# Mutating a helical minibinder against a cupin domain-containing protein

The starting design was a 67-residue, three-helix minibinder set against a cupin domain-containing protein from Phenylobacterium sp. All structures and binding outcomes here are model predictions, and experiments might show something different.

Target sequence, possibly one domain of the protein: MAALAAITTLAAPASAQPDPKALAYKLPDQIAWQGDPVKGPLTYALWGDPAKPGPYAILVKWPPHQMSRPHTHPNDRHVYVISGTWWVGTGQTFSPDTTMPIPAGSVVTHFARQWHYDGAKDEAAVLEITGEGPQ

Starting binder: ETVWEEAKRMIALIDAQGQEGNPDAQEVRRLFQEVLDLIQDGGAPEDDPRVQEIMEEARDRYAMLLV

The two are predicted to dock like this:
């Protein structure tokens, strides 16, 4: 006669919901990434619009094996690497094998009107980019 | 901002970015120009499904140039 022991799963106490008048949040799985990763990196606007005048902040998720071609922007861009490894290059000649690995926790400035290209290799990379639009 | 104004502005942004040899930039530019052509020459309203579909694709591909 085998007694089947009941496994009681204790639920963790529910966290207090923060006051929505004081703060708003999105957990990582709640971020509504925009775009199609086959066509380009995914993005999520934190505030502002990089395609218009005024300050902005966006999140960018590079899928693995996707990299931009050499280009410039009219204004400085400030990058913080949130996760993964971001690979960067400079100049007008696309040379992905010579890009520099920029790991999570790094900060980078892409200076206005300087040629660069960047993206991800084997590991996806998530960035925050801030700047003054239009970019 | 209207769809027309957005497409015109986005073409100007692409042209200012120094991407003459970048096929991703040229494809995005072509898509925005197609929108302008549909509205201006084809008489399509801005909420036309063809215009909206092309705008969505152009925005998805523009992310490659955004970073």

The end of the binder's third helix and its short tail lay against the target's strands and nearby loops. Binder M64 rested on target P41, W62, Q66 and S68, while binder V67 met the hydrophobic target residues V60, W62 and I129. Helix 1 ran past target A51 and K52, and the binder loop following it lay along the target loop from R69 to T72.

Each trial mutated the best design so far, called the reference.

## Trial 1: D60M, L66H and V67K

Binder D60 touched target G35, D36 and K39. In the tail, L66 touched target P50, I58 and Q135, and V67 sat on its hydrophobic patch. Of the two designs, the reference was by far the better predicted binder. The variant could not be placed reliably. Putting polar side chains against a greasy surface was a plausible cause, though no mutation was isolated.

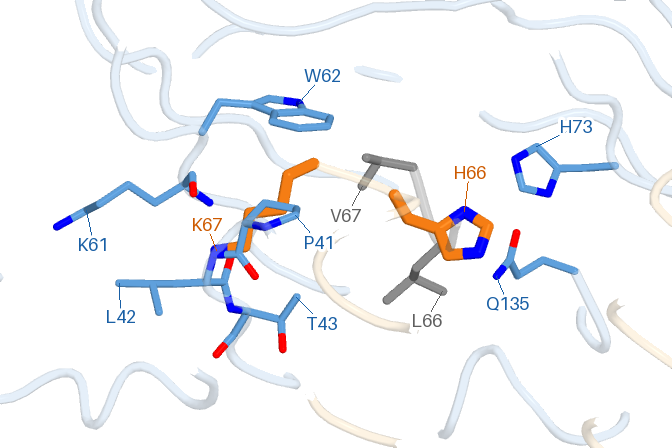
V67K and L66H overlaid on the reference pose near target W62, H73 and Q135, with old side chains gray, new ones orange and target residues blue. Only one of the repeated predictions is pictured each time, with dashes for its possible hydrogen bonds; the text counts only contacts that most of the models share.

## Trial 2: Q19L, A25Y and A63V

Binder Q19, in the loop after helix 1, lay against target H71, and A63 in helix 3 against target P41. A25 in helix 2 had no lasting target contact. The predicted effect on binding was strongly negative, and no dependable binding mode emerged. Lost polarity at 19 or added bulk at either alanine may have been responsible.

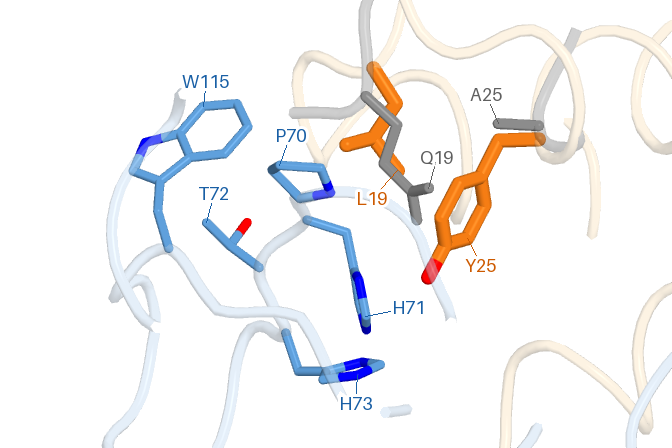
Q19L and A25Y overlaid on the reference pose near target H71, T72 and W115.

## Trial 3: L65I

Binder L65, at the end of helix 3, only grazed target H71, H73 and Q135. The L65I variant was predicted to be a better binder and became the reference. The backbones of I65 and L66 both gained hydrogen bonds to target H73. Isoleucine branches closer to the main chain than leucine, so it may have helped by positioning the tail's backbone.

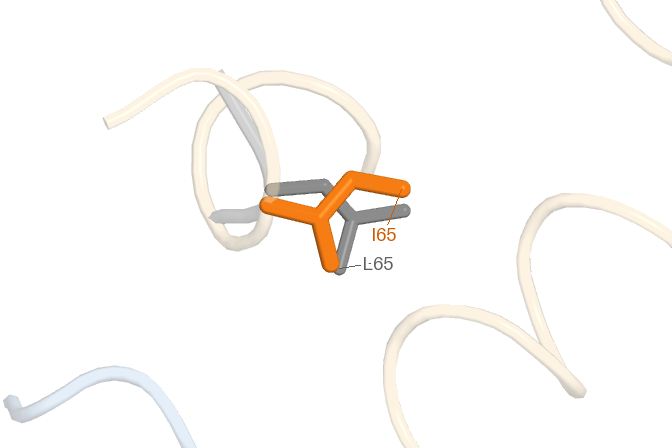
Close-up of the binder's L65I mutation.

## Trial 4: E1I, R9P and A16L

Binder E1 formed a salt bridge with target K52. In helix 1, R9 touched that lysine and hydrogen-bonded to the backbone of target A51, while A16 brushed target R113. Together, the mutations were a large setback for modelled binding, leaving no trustworthy pose. Proline lacks the backbone NH that a helix needs, making R9P a suspect, although E1I also removed a favorable charge.

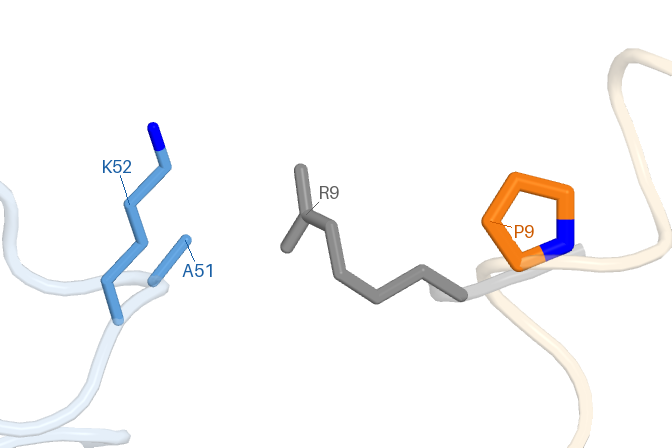
R9P beside target A51 and K52.

## Trial 5: N22S

Binder N22, in the loop just before helix 2, made only glancing contact with target R69, P70 and H71. If tested, N22S would be expected to come out far behind the reference. Its position on the target was uncertain. Such light contacts did not explain the loss; perhaps asparagine supported the shape of the binder's own loop.

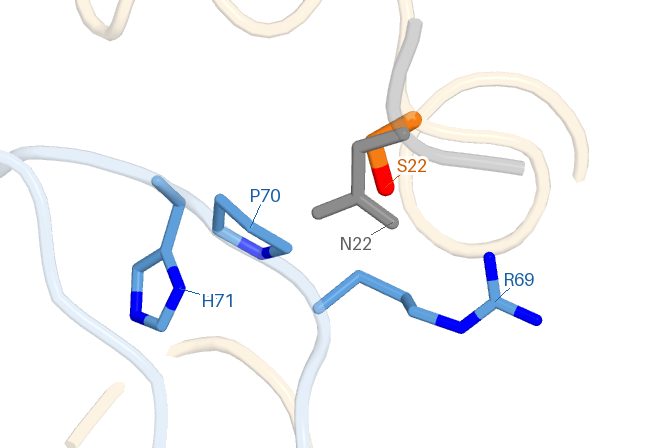
N22S overlaid on the reference pose near target R69, P70 and H71.

## Trial 6: Q17S, Q19F and R61A

Binder Q17, in helix 1, hydrogen-bonded to the backbone of target Q135. Q19 rested on target H71, and R61 in helix 3 on target K39. The variant's computed affinity declined relative to the reference.

F19 stayed against target H71, but S17 and A61 scarcely reached their partners. Binder N22 gained hydrogen bonds to the backbones of target R69 and P70, and binder D24 a salt bridge with that arginine. The losses apparently outweighed these gains.

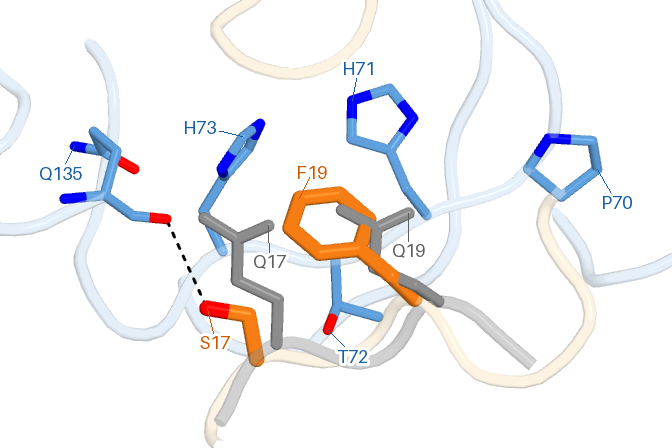
Q19F and Q17S near target H71, T72 and Q135.

## Trial 7: Q17S

This mutation alone shortened the binder glutamine that reached the backbone of target Q135. Between variant and reference, the prediction heavily favored the reference.

The backbone of S17 bonded to target T72, but other contacts vanished: binder E1 with target K52, binder M10 with target A51, and binder I65 with target H73. This spread suggested that the binder had shifted. The accompanying mutations in trial 6 seemed to have softened the damage.

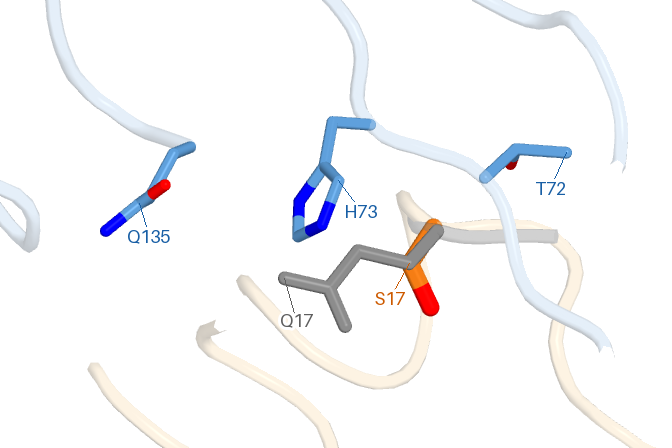
Q17S beside target T72, H73 and Q135.

## Trial 8: E1D, M10L and N22G

Binder E1 paired with target K52, M10 in helix 1 touched target A51, and N22 skimmed target R69 to H71. The computed effect on binding was sharply negative, with no reliable placement. E1D and M10L were chemically conservative, whereas glycine could have loosened a loop already found sensitive, but their effects could not be separated.

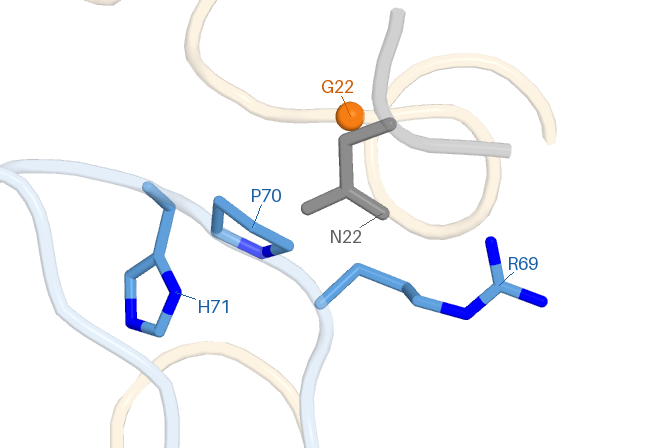
N22G overlaid on the reference pose near target R69, P70 and H71.

## Trial 9: N22R

A long, positive side chain replaced binder N22, which lightly touched target R69, P70 and H71. The variant was modelled as a much worse binder and found no convincing pose. Repulsion from target R69 was possible, but since small, neutral serine also failed, losing asparagine itself was the simpler explanation.

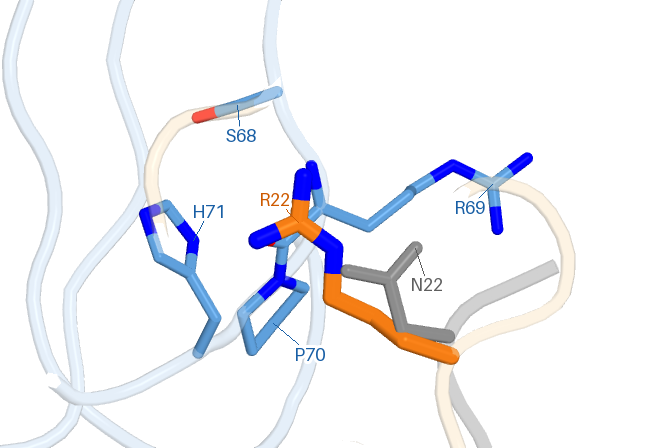
N22R overlaid on the reference pose near target S68 to H71.

## Trial 10: N22S and M64K

Binder N22 grazed the target loop around P70, while M64 nestled among target G40, P41, W62, Q66 and S68. Introduced together, the mutations were a major setback for predicted binding. No clear complex emerged. N22S had been enough to do this alone, so the trial revealed little about the lysine.

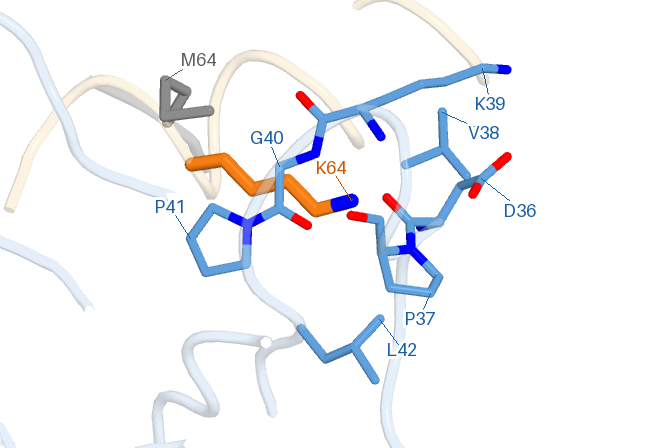
M64K overlaid on the reference pose near target K39, G40 and P41.

## Trial 11: Q19E and R61A

Binder Q19 leaned on target H71, and R61 on target K39. In a test, this variant would be expected to finish behind the reference.

E19 kept its contact and added a hydrogen bond to the backbone of target T72. A61 hardly reached target K39, which now formed a salt bridge with binder E57. However, the backbones of binder I65 and V67 lost bonds to target H73 and H116, respectively, and that looser hold may have mattered more.

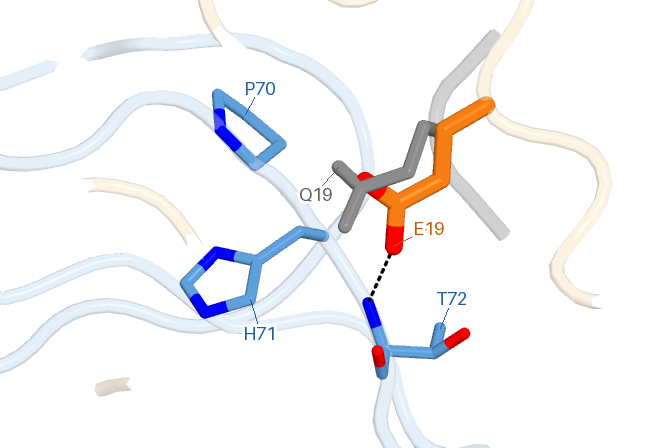
Q19E beside target P70, H71 and T72.

## Trial 12: E57Q

Binder E57, in helix 3, lay against target K39; glutamine preserved its size without its charge. Computed affinity fell below that of the reference. Q57 still touched the lysine, but binder R61 no longer did, and the backbone of V67 lost a bond to target H73. The negative charge probably helped hold this helix beside the positive lysine.

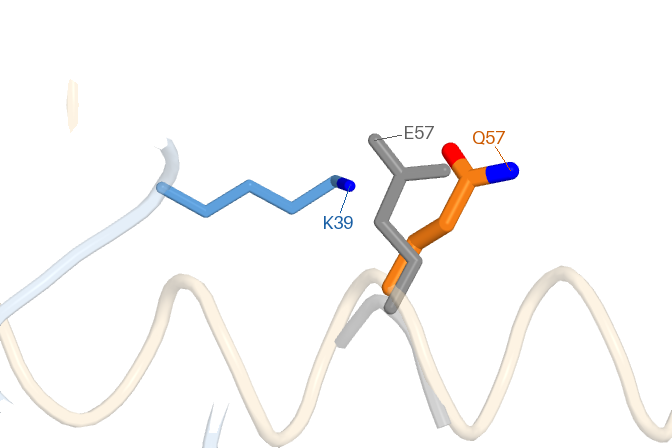
E57Q beside target K39.

## Trial 13: R61V and I65A

Binder R61 touched target K39, and the backbone of I65 bonded to target H73. Of the two designs, the reference was predicted to bind far better. The variant's placement was unresolved. Alanine could in principle make the same backbone bond, so lost shaping by isoleucine was a reasonable guess, though neither mutation was tried alone.

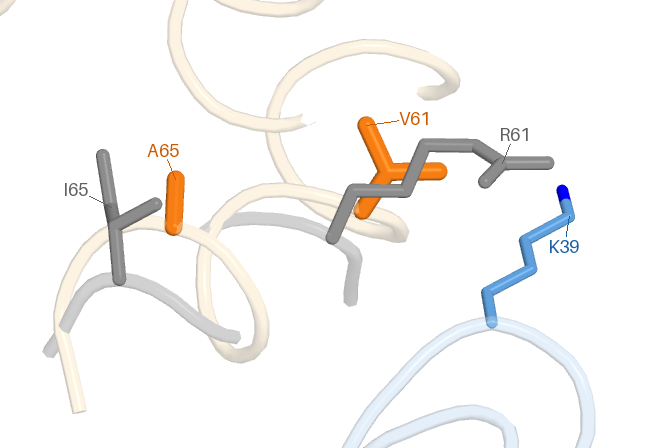
I65A and R61V, with target K39.

## Trial 14: Q19N and N22W

Both mutations fell in the binder loop where Q19 met target H71 and N22 brushed target R69 to H71. Their modelled effect on binding was strongly negative, and no credible pose remained. Tryptophan's bulk may have contributed, but the result also matched every earlier removal of N22, whatever the replacement's size.

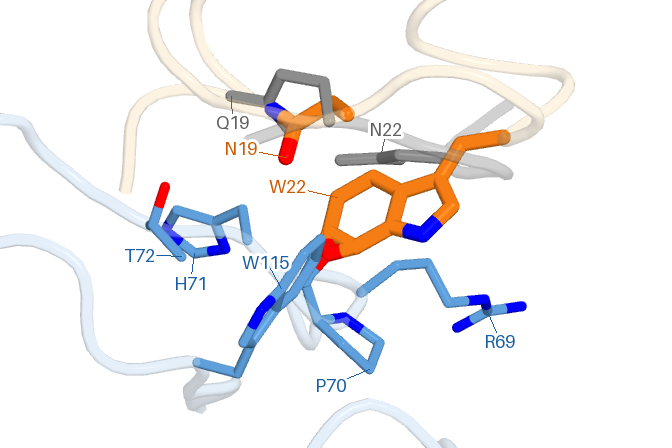
N22W and Q19N near target R69, H71 and W115.

## Trial 15: Q17N, Q19D and R61V

All three mutations shortened binder side chains: Q17 at the backbone of target Q135, Q19 on target H71, and R61 on target K39. The variant was a better predicted binder and became the reference, with L65I retained.

The backbone of N17 bonded to target T72. D19 bonded to that threonine's backbone while staying on target H71, and V61 touched target K39. Binder N22 gained bonds to the backbones of target R69 and P70, and I65 settled against target H71, although M64, L66 and V67 each gave up some contact.

Shorter polar residues may have fitted the two loops together more closely, but no single mutation could be credited. The presence of R61V here also pointed toward I65A as the problem in trial 13.

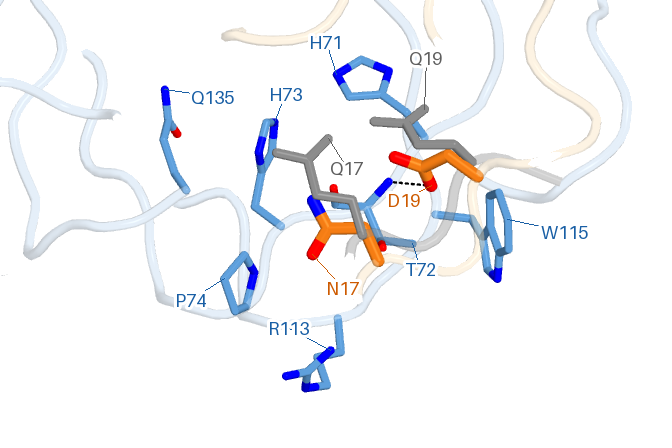
Q17N and Q19D near target H71, T72, H73 and R113.

## Trial 16: M64K

Binder M64, resting on target G40, P41, W62 and Q66, was now mutated alone. In this binder, lysine was a severe setback for predicted binding, with no dependable pose. Both side chains are long and flexible, so the likely cost was drawing a charge out of water onto a largely nonpolar surface.

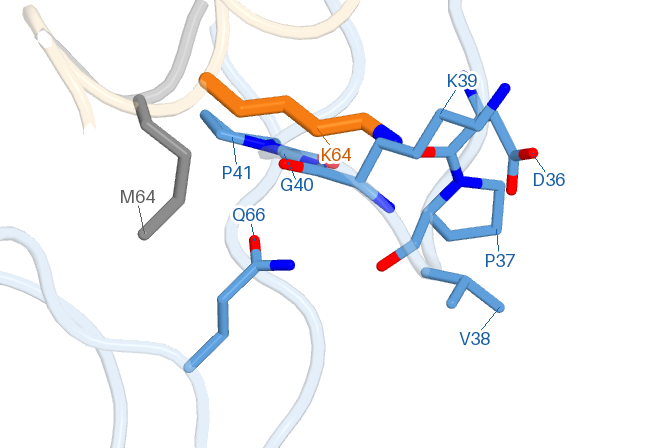
M64K overlaid on the reference pose near target G40, P41 and Q66.

## Trial 17: E1L and L66F

Binder E1 paired with target K52. L66 touched target P50, I58 and Q135, and its backbone bonded to target R77 and Q135. If tested, the variant would be expected to trail far behind the reference. It could not be positioned with confidence. A rigid ring may have crowded the tail's site, the lost salt bridge may have mattered, or both.

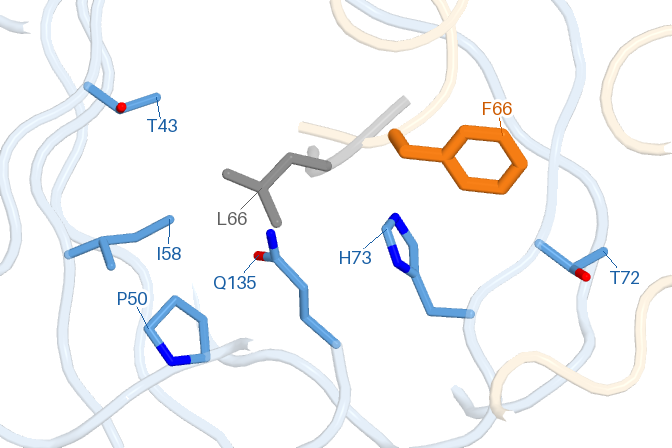
L66F near target P50, I58, H73 and Q135.

## Trial 18: E53A

Binder E53, in helix 3, had no persistent contact with the target. The variant's computed affinity was about on par with the reference, and the mutation was not carried forward. A53 made no lasting contact either, consistent with a position outside the interface.

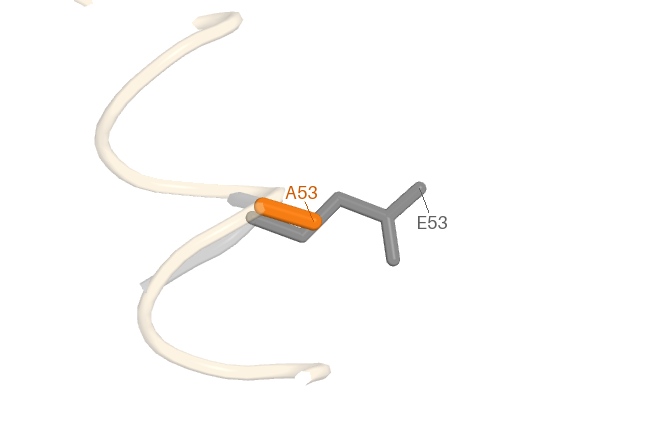
Close-up of the binder's E53A mutation.

## Trial 19: E6R and M10V

In binder helix 1, E6 had no regular target partner, and M10 touched target A51. Of the two designs, the variant was the better predicted binder, and both mutations were kept.

R6 formed a salt bridge with target D49, despite lying near the positive target K52. V10 had no stable target contact, while binder R9 traded its hydrogen bond to target A51 for packing against it. The new charge pair was the most apparent explanation, but E6R was not tried separately.

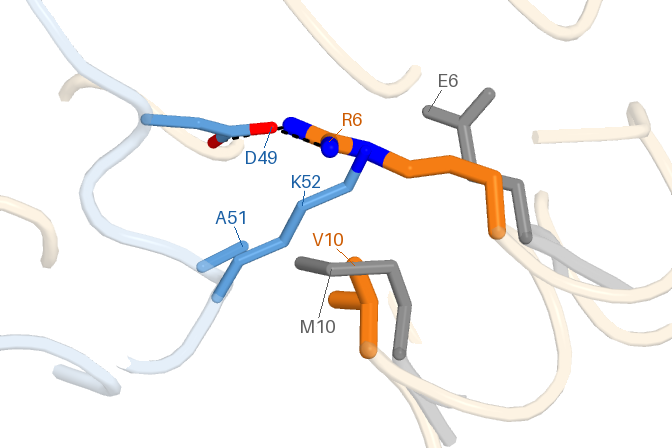
E6R and M10V near target D49, A51 and K52.

## The final design and what this target wants

The best design carried E6R, M10V, Q17N, Q19D, R61V and L65I. It was predicted to bind far better than the start, with a confidently modelled interface.

Final binder: ETVWERAKRVIALIDANGDEGNPDAQEVRRLFQEVLDLIQDGGAPEDDPRVQEIMEEARDVYAMILV

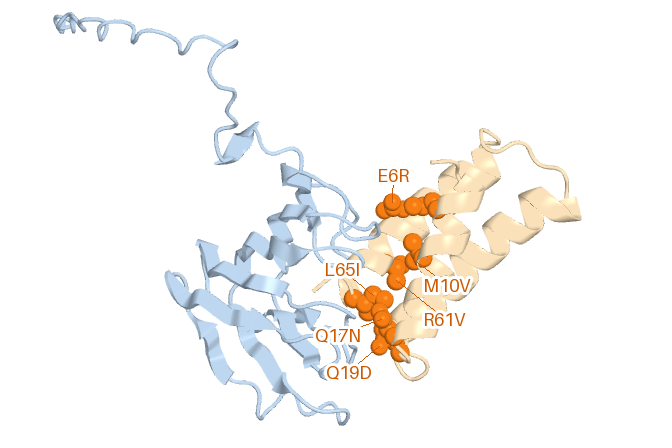
The final complex, with the target pale blue, the binder pale orange and side chains that differ from the start as orange spheres.

The predictions favor a hydrophobic binder C-terminus whose backbone can still form hydrogen bonds. That means methionine at 64 against target P41 and W62, isoleucine at 65 beside target H71 and H73, leucine at 66 on target P50, and valine at 67 among target V60, W62, W86 and I129. Lysine at 64 is strongly disfavored. The evidence against rings at 66 or charge at 67 comes only from combined mutations.

Along target R69 to T72, they favor short polar binder residues that hydrogen-bond to the target's backbone: N17, D19 and N22. Serine at 17 was disfavored, and every variant lacking N22 fared far worse, however slight its contacts first looked.

Around the edges, they favor complementary charges, with binder E1 at target K52, binder R6 at target D49, and binder E57 near target K39, though only E57 was examined alone. The modelled results argue for keeping that negative charge and, more tentatively, for avoiding proline within helix 1.